A nanobody on the isoleucine face of a nematode ubiquitin-like domain

At the centre of the site lies an isoleucine on a strand, part of a greasy patch beside a flexible, lysine-bearing loop. It belongs to a ubiquitin-like domain-containing protein from the root-knot nematode Meloidogyne, and ubiquitin itself is well known for receiving partners on a comparable patch. The binder was a nanobody, which meets its target mainly through three loops, CDR1 to CDR3. All structures and all changes in binding given here were computed by a model, not measured.

Target sequence: MPTIELRTITQQSFELEVENSETILQLKQKIAENKGGKDFPVDGQKLIYNGKVLEDNKTIGEVNVAAGKFIVVMVVKKAAPKASVTEATTTSEEKKIYYSRSKKRGDTNK
Starting nanobody: QVQLVESGGGSVQAGGSLRLSCAASGKLSSNYLVGWFRQAPGKEREGVAALYIRYGLTYYADSVKGRFTVSLDNAKNTVYLQMNSLKPEDTALYYCAAGDLSNQPPGNGPDWSYWGQGTQVTVSA

Folding the sequences together gives this model.
Amino acid sequence: MPTIELRTITQQSFELEVENSETILQLKQKIAENKGGKDFPVDGQKLIYNGKVLEDNKTIGEVNVAAGKFIVVMVVKKAAPKASVTEATTTSEEKKIYYSRSKKRGDTNK
Amino acid sequence: QVQLVESGGGSVQAGGSLRLSCAASGKLSSNYLVGWFRQAPGKEREGVAALYIRYGLTYYADSVKGRFTVSLDNAKNTVYLQMNSLKPEDTALYYCAAGDLSNQPPGNGPDWSYWGQGTQVTVSA
């Protein structure tokens, strides 16, 4: 049974025993059970390995974490400009879009 | 290889806003995690906010959620921390930091490899 090292971006580390057949979603559930679901809600967890966010339906065996390597856990909370978001893409896609087809800084939340 | 210089600190009354800037001299590739730490007098340094550039993923400490926003200006190679609704408890020396998430160090080495010198934020009651 492989052991996976996980690290938070606040430099805390911990280990979990897993099966290669388990999915990333199941790993997120184990993290929530181990560290607490309030601080590590499953739907807010992003797991990163080799710079890539791991998809929920991948298995641990497919990720194939090398010996001595770890998975980074970020807990993403919707705290960015909650009061300032004014882009209403779903209702105004047909409005003359003020942006060109190239991305502008800070204009991409669509 | 990457140098970070913070600016934008200062004094402000509670309820006010400040925007901190972190200019990077080297290119911040998409695999970088960038972010902000702070240290108040007599306290341990704590992580405040972070941005994983490739995916636009953000992290915020519970104490700043809903009030602080981290962002990146690619054209200026500059990381920002917008701080709103500031409280006296936010008084601290704020550090910009960066680390490459595609290249893990061996062992328990954390990696925020690059750090700025810090910029002071003081919030008066």

Residues are numbered sequentially along each chain shown. The central isoleucine is the target's Ile48, with Ile9, Val72 and Met74 around it. In the starting pose the binder's Leu33 (CDR1), Tyr52 and Leu57 (CDR2) and Leu101 (CDR3) covered this patch. Tyr55 lay over the target's Lys52 and Val53, and Gln104 over its Lys69 and Phe70. Each mutant below was compared with the running best, at first the starting nanobody.

1. Probably, Gly107Trp left the binder binding the target less tightly, so the running best stayed as it was. Gly107, in CDR3, had only brushed the target's Arg7. Trp107 found no lasting contact, and the pose shifted: Gln104 left Phe70 and Gly109 lost its backbone hydrogen bond to Arg7, although Pro110 gained Phe70 and Val72. The bulky ring was probably hard to accommodate there.

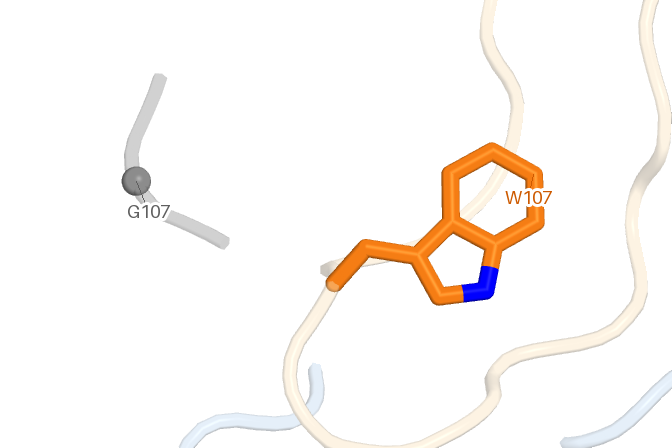
Gly107Trp, with the old binder (gray) laid onto the new pose (orange side chain); no target residue, which would be blue, is close enough to be drawn. Only one of the repeated predictions is pictured each time, with dashes for its possible hydrogen bonds; some don't hold up in repeat predictions, and the text doesn't count them.

2. Introduced together into this binder, Tyr55Phe (CDR2), Pro105Ile and Asn108Asp (both CDR3) were a predicted setback for binding, and were dropped. Tyr55 had packed on the target's Lys52 and Val53, its side chain hydrogen-bonded to the backbone of Val53. Pro105 had no steady contact, and Asn108 sat loosely near Glu5 and Arg7. The model could not place the mutant reliably, so its contacts explain nothing; Phe55 does, however, lack the hydroxyl needed for that hydrogen bond.

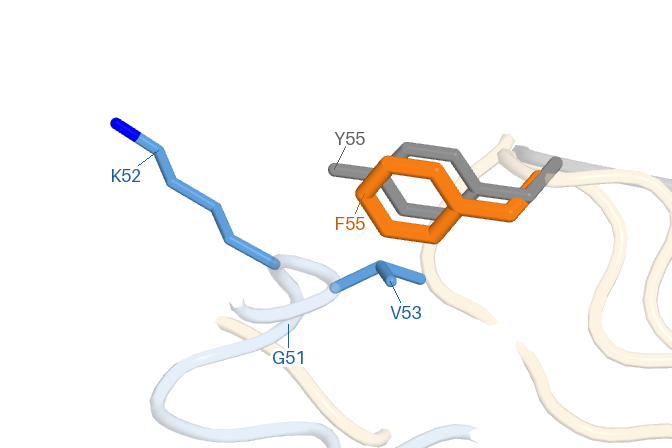
Tyr55Phe, laid onto the earlier design's pose, with the target's Gly51, Lys52 and Val53.

3. The Asn108Lys mutant was predicted to bind the target more avidly than the running best, and it became the new one. In CDR3, Asn108 had only skirted the target's Glu5 and Arg7. Lys108 made a backbone hydrogen bond to Arg7, and the binder's Phe37 came to pack on Gln11. A positive charge near Glu5 may also have helped, though no salt bridge was seen in this pose.

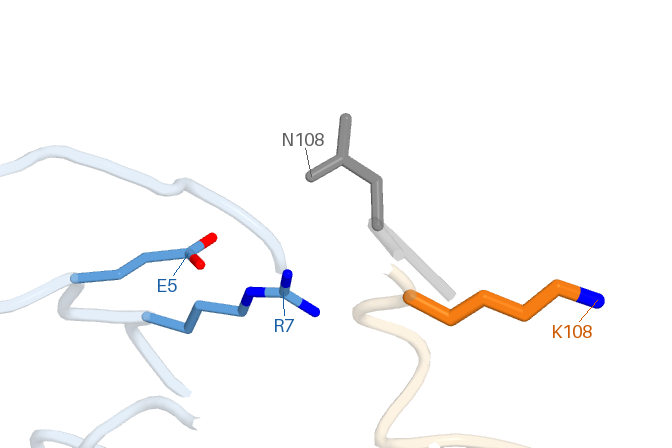
Asn108Lys, with the target's Glu5 and Arg7.

4. Probably, Tyr52Ser (CDR2), Leu101Gly and Ser102Thr (both CDR3) together left the binder binding the target far less tightly, and the running best was kept. Tyr52 had packed on the target's Ile48, Gly51 and Met74 and hydrogen-bonded to the backbone of Gly51; Leu101 had also covered Ile48. No dependable pose emerged for the mutant. The likely cost was the loss of two large side chains from the greasy patch, but the mutations cannot be separated.

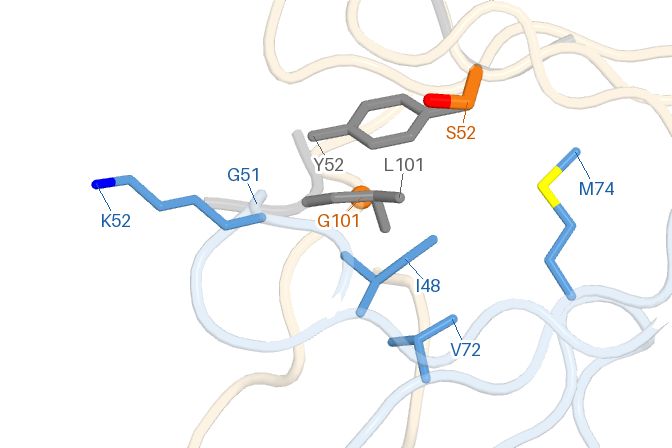
Tyr52Ser and Leu101Gly, laid onto the earlier design's pose, with the target's Ile48, Gly51, Lys52, Val72 and Met74.

5. Introduced into this binder, Arg54Glu, Tyr55His (both CDR2) and Ser102Arg (CDR3) were a predicted setback for binding, and were not retained. Glu54 stayed near the target's Gly51, as Arg54 had, and Arg102 packed on Asn50. His55, however, kept only Val53, losing Lys52 and the hydrogen bond to the backbone of Val53, while Leu57 left Val76. The smaller ring at position 55 may have covered less, though the three changes came together.

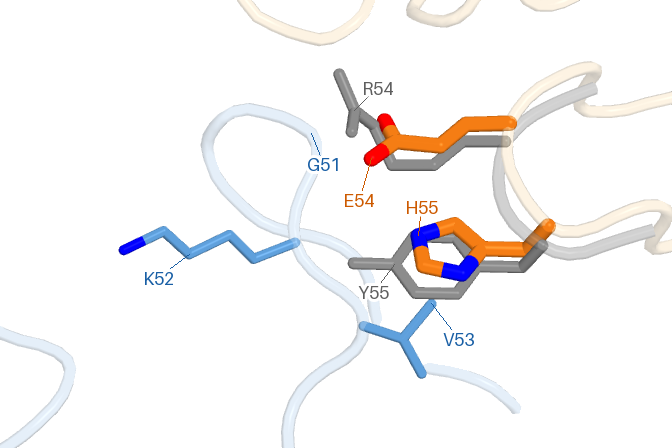
Tyr55His and Arg54Glu, with the target's Gly51, Lys52 and Val53.

6. The Tyr52Phe, Leu101Thr and Asp111Thr mutant was predicted to bind the target more avidly than the running best, and replaced it. In CDR2, Phe52 gave up Tyr52's hydrogen bond to Gly51 but kept Ile48, Gly51 and Met74 and added Val53. In CDR3, Thr101 still packed on Ile48 and its backbone now bonded to Asn50 as well as Gly51; Thr111 stayed on Phe70. Elsewhere, Asn31 packed on Gly51, Arg54 hydrogen-bonded to its backbone, and Lys108 formed a salt bridge with Glu5. A wholly apolar ring probably suits the patch, but no single mutation can claim the gain.

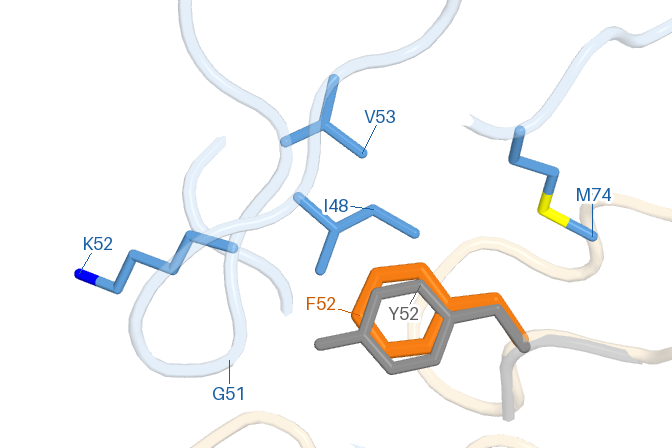
Tyr52Phe, with the old binder laid onto the new pose and the target's Ile48, Gly51, Lys52, Val53 and Met74.

7. Probably, Phe52Asn left the binder binding the target far less tightly, and Phe52 was retained. Asn52 kept only Met74 of the target residues that Phe52 had covered, losing Ile48, Gly51 and Val53. Asn31 also left Gly51, and Thr101 lost its backbone bond with Asn50. As the only change, this one isolates the position: a small polar side chain is presumably a poor match for an apolar surface.

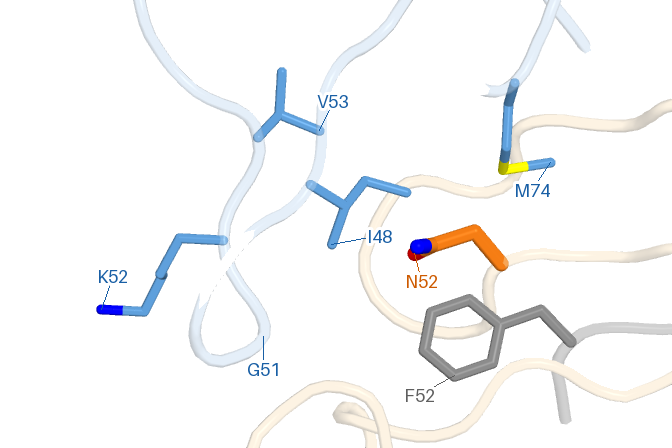
Phe52Asn, with the target's Ile48, Gly51, Lys52, Val53 and Met74.

8. Introduced into this binder, Trp112Phe was a neutral change for binding, as predicted, and was not carried forward. Trp112, in CDR3, had packed on the target's Ile9 and Gln11 and hydrogen-bonded to the backbone of Ile9. Phe112 lost that bond but kept the packing. Thr111 left Phe70 yet gained hydrogen bonds to Thr8 and Gln11, and Leu33 reached Val72. These gains may have offset the losses.

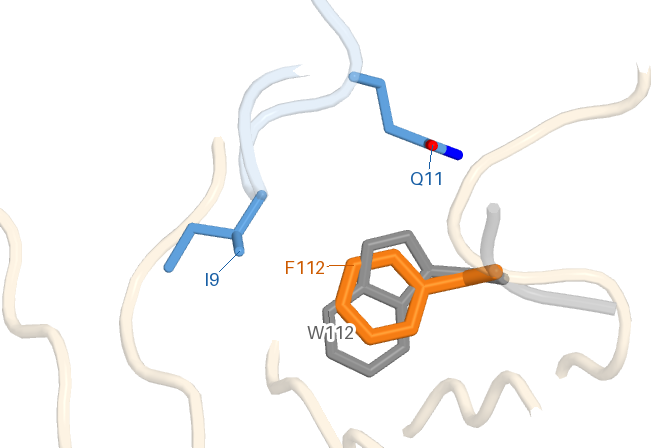
Trp112Phe, with the target's Ile9 and Gln11.

9. The Leu33Ile (CDR1), Thr101Gly and Thr111Ile (both CDR3) mutant was predicted to bind the target far less avidly than the running best, which stood. Ile33 no longer packed on Ile9 and Met74, only grazing Ile48 and Val72. Gly101 kept a backbone bond with Gly51 but lost Ile48 and Asn50. Ile111 did gain Arg7 and Val72 beside Phe70, while Gln104 left Lys69. Lost cover over the central patch probably outweighed the gain, with the shares unknown.

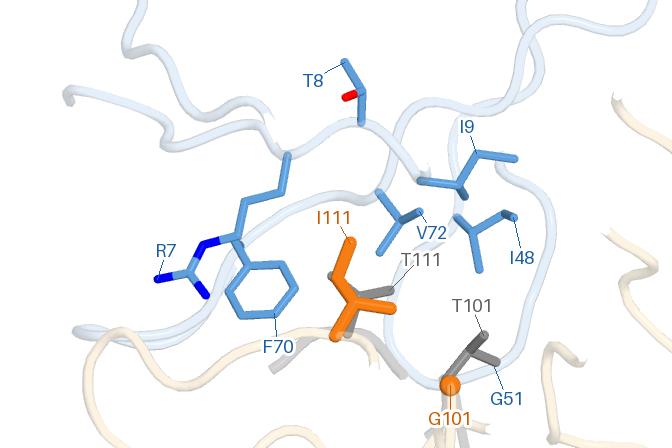
Thr111Ile and Thr101Gly, with the target's Arg7, Thr8, Ile9, Ile48, Gly51, Phe70 and Val72.

10. Probably, Leu51Phe, Phe52Ile and Tyr55Trp, all in CDR2, left the binder binding the target far less tightly, and none was kept. Phe51 lost Leu51's light touch on the target's Met74. Ile52 held Ile48 and Met74 but not Gly51 or Val53, and Trp55 held Val53 but not Lys52 or the hydrogen bond. Arg54, Leu57 and Thr101 each lost a contact too. Ile52 is apolar but smaller than phenylalanine, which may be why it covered less.

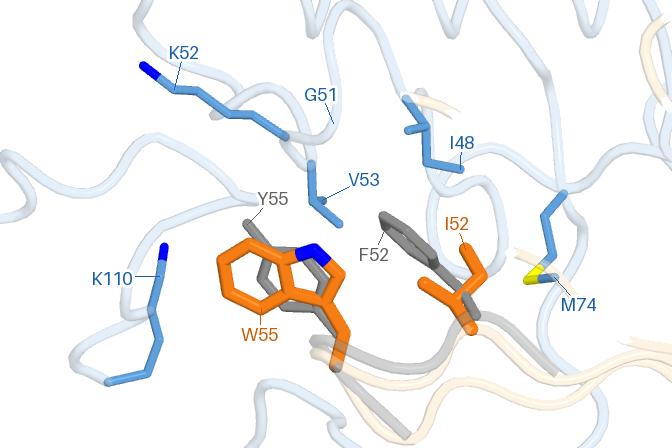
Phe52Ile and Tyr55Trp, with the target's Ile48, Gly51, Lys52, Val53, Met74 and Lys110.

11. Introduced into this binder, Asn31Tyr (CDR1), Thr58Leu (CDR2) and Trp112Asn (CDR3) were a large predicted setback for binding, and the running best remained. Asn31 had packed on the target's Gly51, Thr58 had lightly met the strand from Met74 to Val76, and Trp112 had covered Ile9 and Gln11. With no trustworthy pose, the contacts offer no explanation. Asparagine at 112 would replace an aromatic ring with a small polar group against Ile9, a plausible part of the cost.

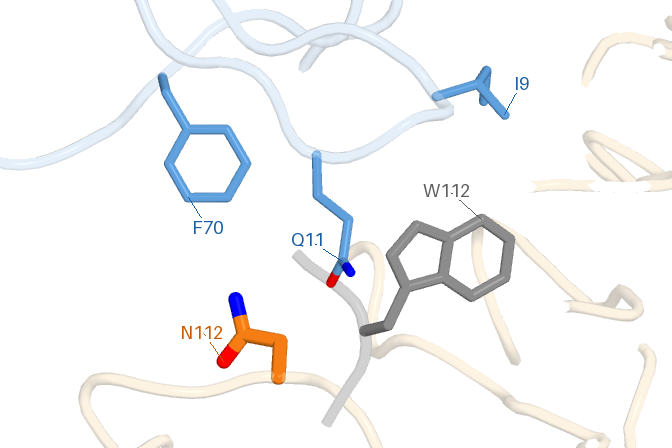
Trp112Asn, laid onto the earlier design's pose, with the target's Ile9, Gln11 and Phe70.

12. The Leu33Ile (CDR1), Tyr55Trp and Tyr59Met (both CDR2) mutant was predicted to bind the target far less avidly than the running best, and was set aside. Leu33 had packed on Ile9 and Met74, Tyr55 on Lys52 and Val53, and Tyr59 on Ile9, Thr10 and Met74. Again the model gave no pose to rely on, so neither the cause nor the responsible mutation can be read from contacts.

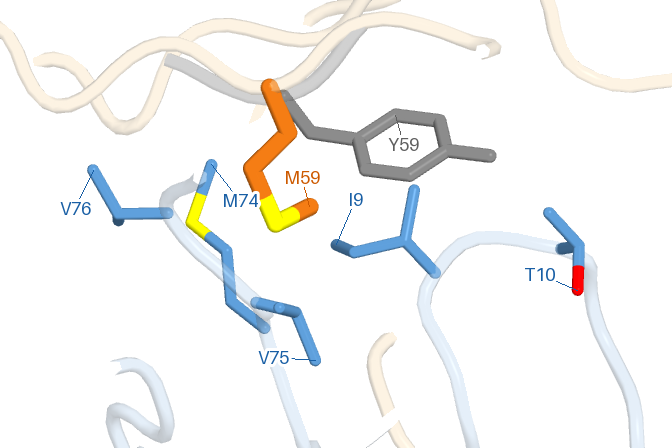
Tyr59Met, laid onto the earlier design's pose, with the target's Ile9, Thr10, Met74, Val75 and Val76.

13. Probably, Asn31Met (CDR1), Tyr55Phe (CDR2) and Pro105Glu (CDR3) left the binder binding the target far less tightly, and the running best was unchanged. Met31 still packed on the target's Gly51, and Phe55 on Lys52 and Val53, but without the hydrogen bond to Val53. Glu105 gained a salt bridge with Lys69. The pose shifted, however, costing Thr101 its bond with Asn50, Gln104 its backbone bond to Lys69, and Lys108 its salt bridge with Glu5. One new charge pair evidently did not make up for these losses in the model.

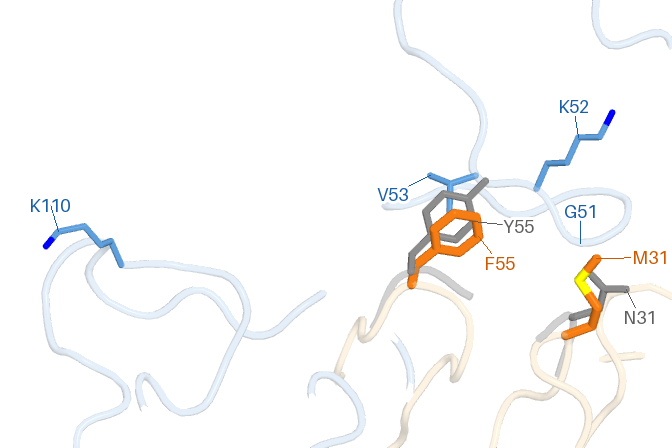
Tyr55Phe and Asn31Met, with the target's Gly51, Lys52, Val53 and Lys110.

14. Introduced into this binder, Leu57Phe was a predicted setback for binding, and Leu57 stayed. This CDR2 leucine had packed on the target's Lys46, Met74 and Val76. Phe57 kept all three and added Val53, but the pose shifted and Thr111 left Phe70. The local contacts do not explain the result; the larger ring may have disturbed the fit elsewhere.

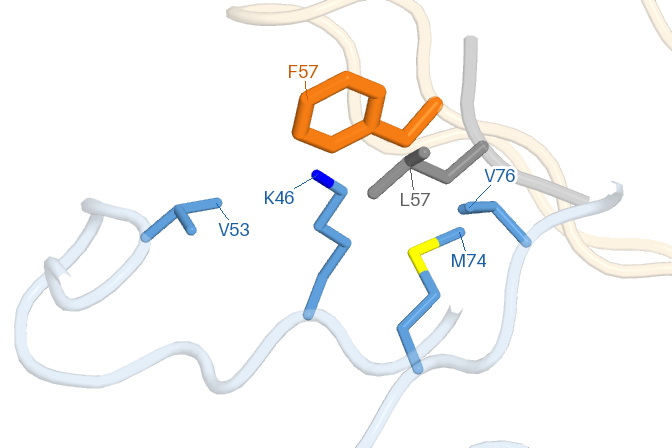
Leu57Phe, with the target's Lys46, Val53, Met74 and Val76.

15. The Ile53Arg, Arg54Phe (both CDR2) and Thr111Tyr (CDR3) mutant was predicted to bind the target far less avidly than the running best, and went no further. Position 53 had no steady contact before or after. Phe54 could not replace Arg54's hydrogen bond to the backbone of Gly51. Tyr111 held Phe70 and added Val72, yet the pose shifted, and Asn31, Phe37 and Trp112 lost packing on Gly51, Gln11 and Ile9. Which mutation caused this is unresolved.

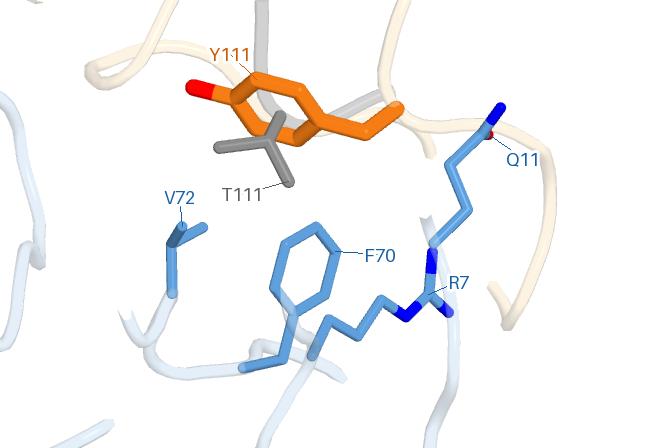
Thr111Tyr, with the target's Arg7, Gln11, Phe70 and Val72.

16. Probably, Gly107Ser, Pro110Ser and Trp112Phe, all in CDR3, left the binder binding the target just as tightly, and the running best was kept. Ser107 and Ser110 made only light contacts, as their predecessors had. Phe112 held Ile9 but lost Gln11 and the hydrogen bond to Ile9. Lys108 lost its salt bridges with Glu5 and Glu15, and Thr111 left Phe70, while Ala50 gained Ile9 and the backbone of Thr111 bonded to Gln11. Gains and losses seem to have roughly balanced.

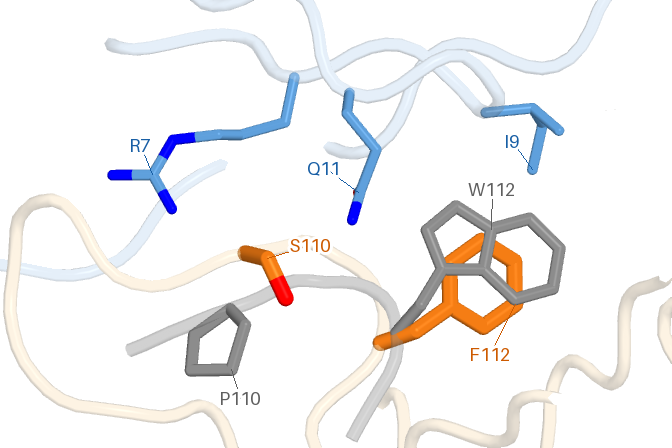
Trp112Phe and Pro110Ser, with the target's Arg7, Ile9 and Gln11.

17. Introduced into this binder, Leu57Pro was a large predicted setback for binding, and Leu57 was again retained. Pro57 made no steady contact with the target's Lys46, Met74 or Val76. The pose shifted: Phe52 left Gly51 and Val53, and Tyr55 left Lys52, with only Thr58 gaining Met74. Proline is smaller and more rigid than leucine, which may have both emptied the position and disturbed the loop.

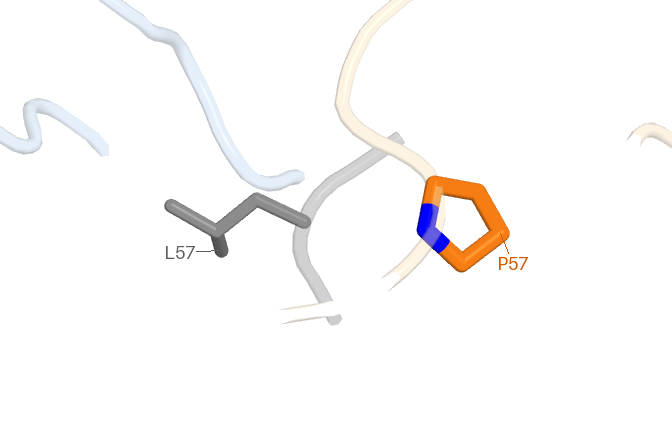
Leu57Pro, with the old binder laid onto the new pose; no target residue is close enough to be drawn.

18. The Pro105Asp, Gly107Ser and Thr111Ile mutant, changed only in CDR3, was predicted to bind the target just as the running best did, and was not adopted. Asp105 moved from the edge of Lys69 to that of Phe70, and Ser107 made no steady contact. Ile111 packed on Arg7, Phe70 and Val72, more than Thr111 had. But the pose shifted: Asn31 left Gly51, Thr101 lost its bond with Asn50, and Gln104 its side-chain bond to Phe70. The added apolar packing may have paid for these.

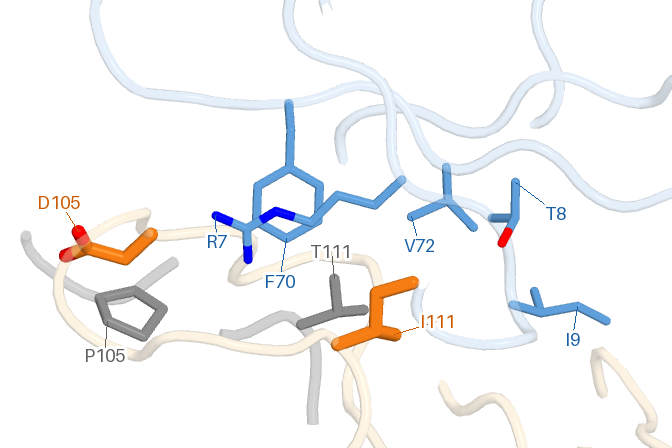
Thr111Ile and Pro105Asp, with the target's Arg7, Thr8, Ile9, Phe70 and Val72.

19. Probably, Ser102Leu, Pro110Ser and Trp112Phe, all in CDR3, left the binder binding the target more tightly, and this mutant became the running best. Leu102 packed on the target's Asn50, as Ser102 had. Phe112 kept Ile9 but lost Gln11 and the hydrogen bond, and Ser110 made only light contacts. Leu33 gained Ile48 and Val72, and Ala50 gained Ile9, while Asn31 left Gly51 and Thr111 left Phe70. Since the other two mutations had been neutral alongside Gly107Ser, Ser102Leu is the likeliest source of the predicted gain, though it was never tested alone.

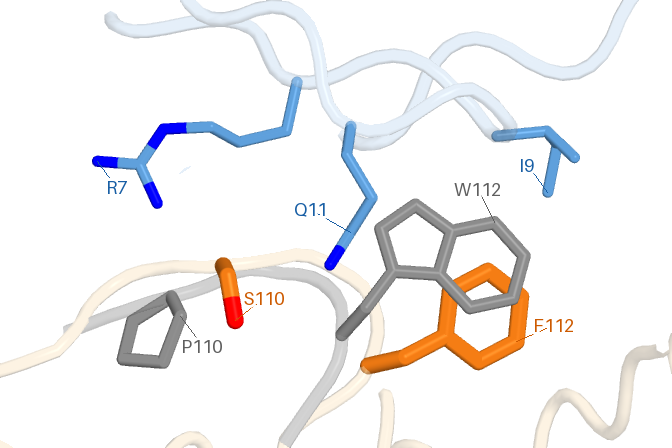
Trp112Phe and Pro110Ser, with the target's Arg7, Ile9 and Gln11.

That last mutant was the best overall, with a large predicted improvement over the starting nanobody. It carried Tyr52Phe, Leu101Thr, Ser102Leu, Asn108Lys, Pro110Ser, Asp111Thr and Trp112Phe.

Final nanobody: QVQLVESGGGSVQAGGSLRLSCAASGKLSSNYLVGWFRQAPGKEREGVAALFIRYGLTYYADSVKGRFTVSLDNAKNTVYLQMNSLKPEDTALYYCAAGDTLNQPPGKGSTFSYWGQGTQVTVSA

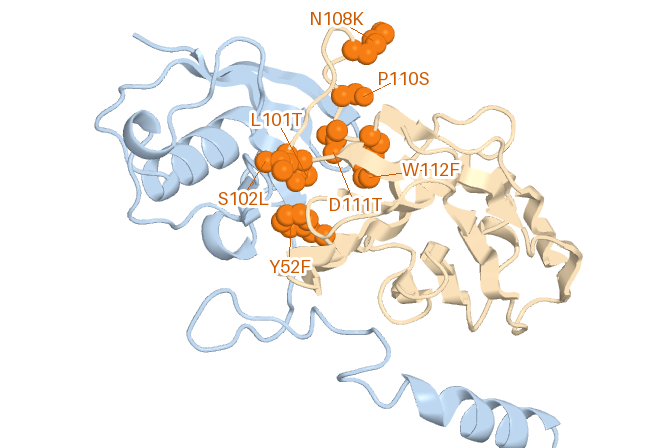
The whole final complex, target pale blue and binder pale orange, with the side chains that differ from the start as orange spheres.

What this target wants from a binder

The predictions favor an apolar centre framed by specific hydrogen bonds. Position 52 is the clearest case: phenylalanine suits the surface around Ile48, and asparagine alone brought a large predicted loss. Position 57 favors leucine over the bulkier phenylalanine or the rigid proline, each tested alone. Leucine at 33 also belongs to this centre; isoleucine there appeared only in mutants predicted to fare far worse, always with other changes.

Tyrosine at 55 offers both a ring for Lys52 and Val53 and a hydroxyl for the backbone of Val53. Phenylalanine, histidine and tryptophan all accompanied predicted losses, though never alone. At 101, threonine or leucine can cover Ile48, whereas glycine appeared only in mutants with large predicted losses. Position 112 accepts tryptophan or phenylalanine against Ile9; asparagine is doubtful. Lysine at 108 suits the neighbourhood of Glu5 and Arg7, and leucine at 102 is promising beside Asn50.

The predictions advise against tryptophan at 107, where serine seemed tolerable, and against trading the central apolar side chains for small or polar ones. They also caution that a new contact does not guarantee a better predicted affinity: several mutants gained one while the pose shifted and others were lost. Whether any of these nanobodies truly binds remains to be tested.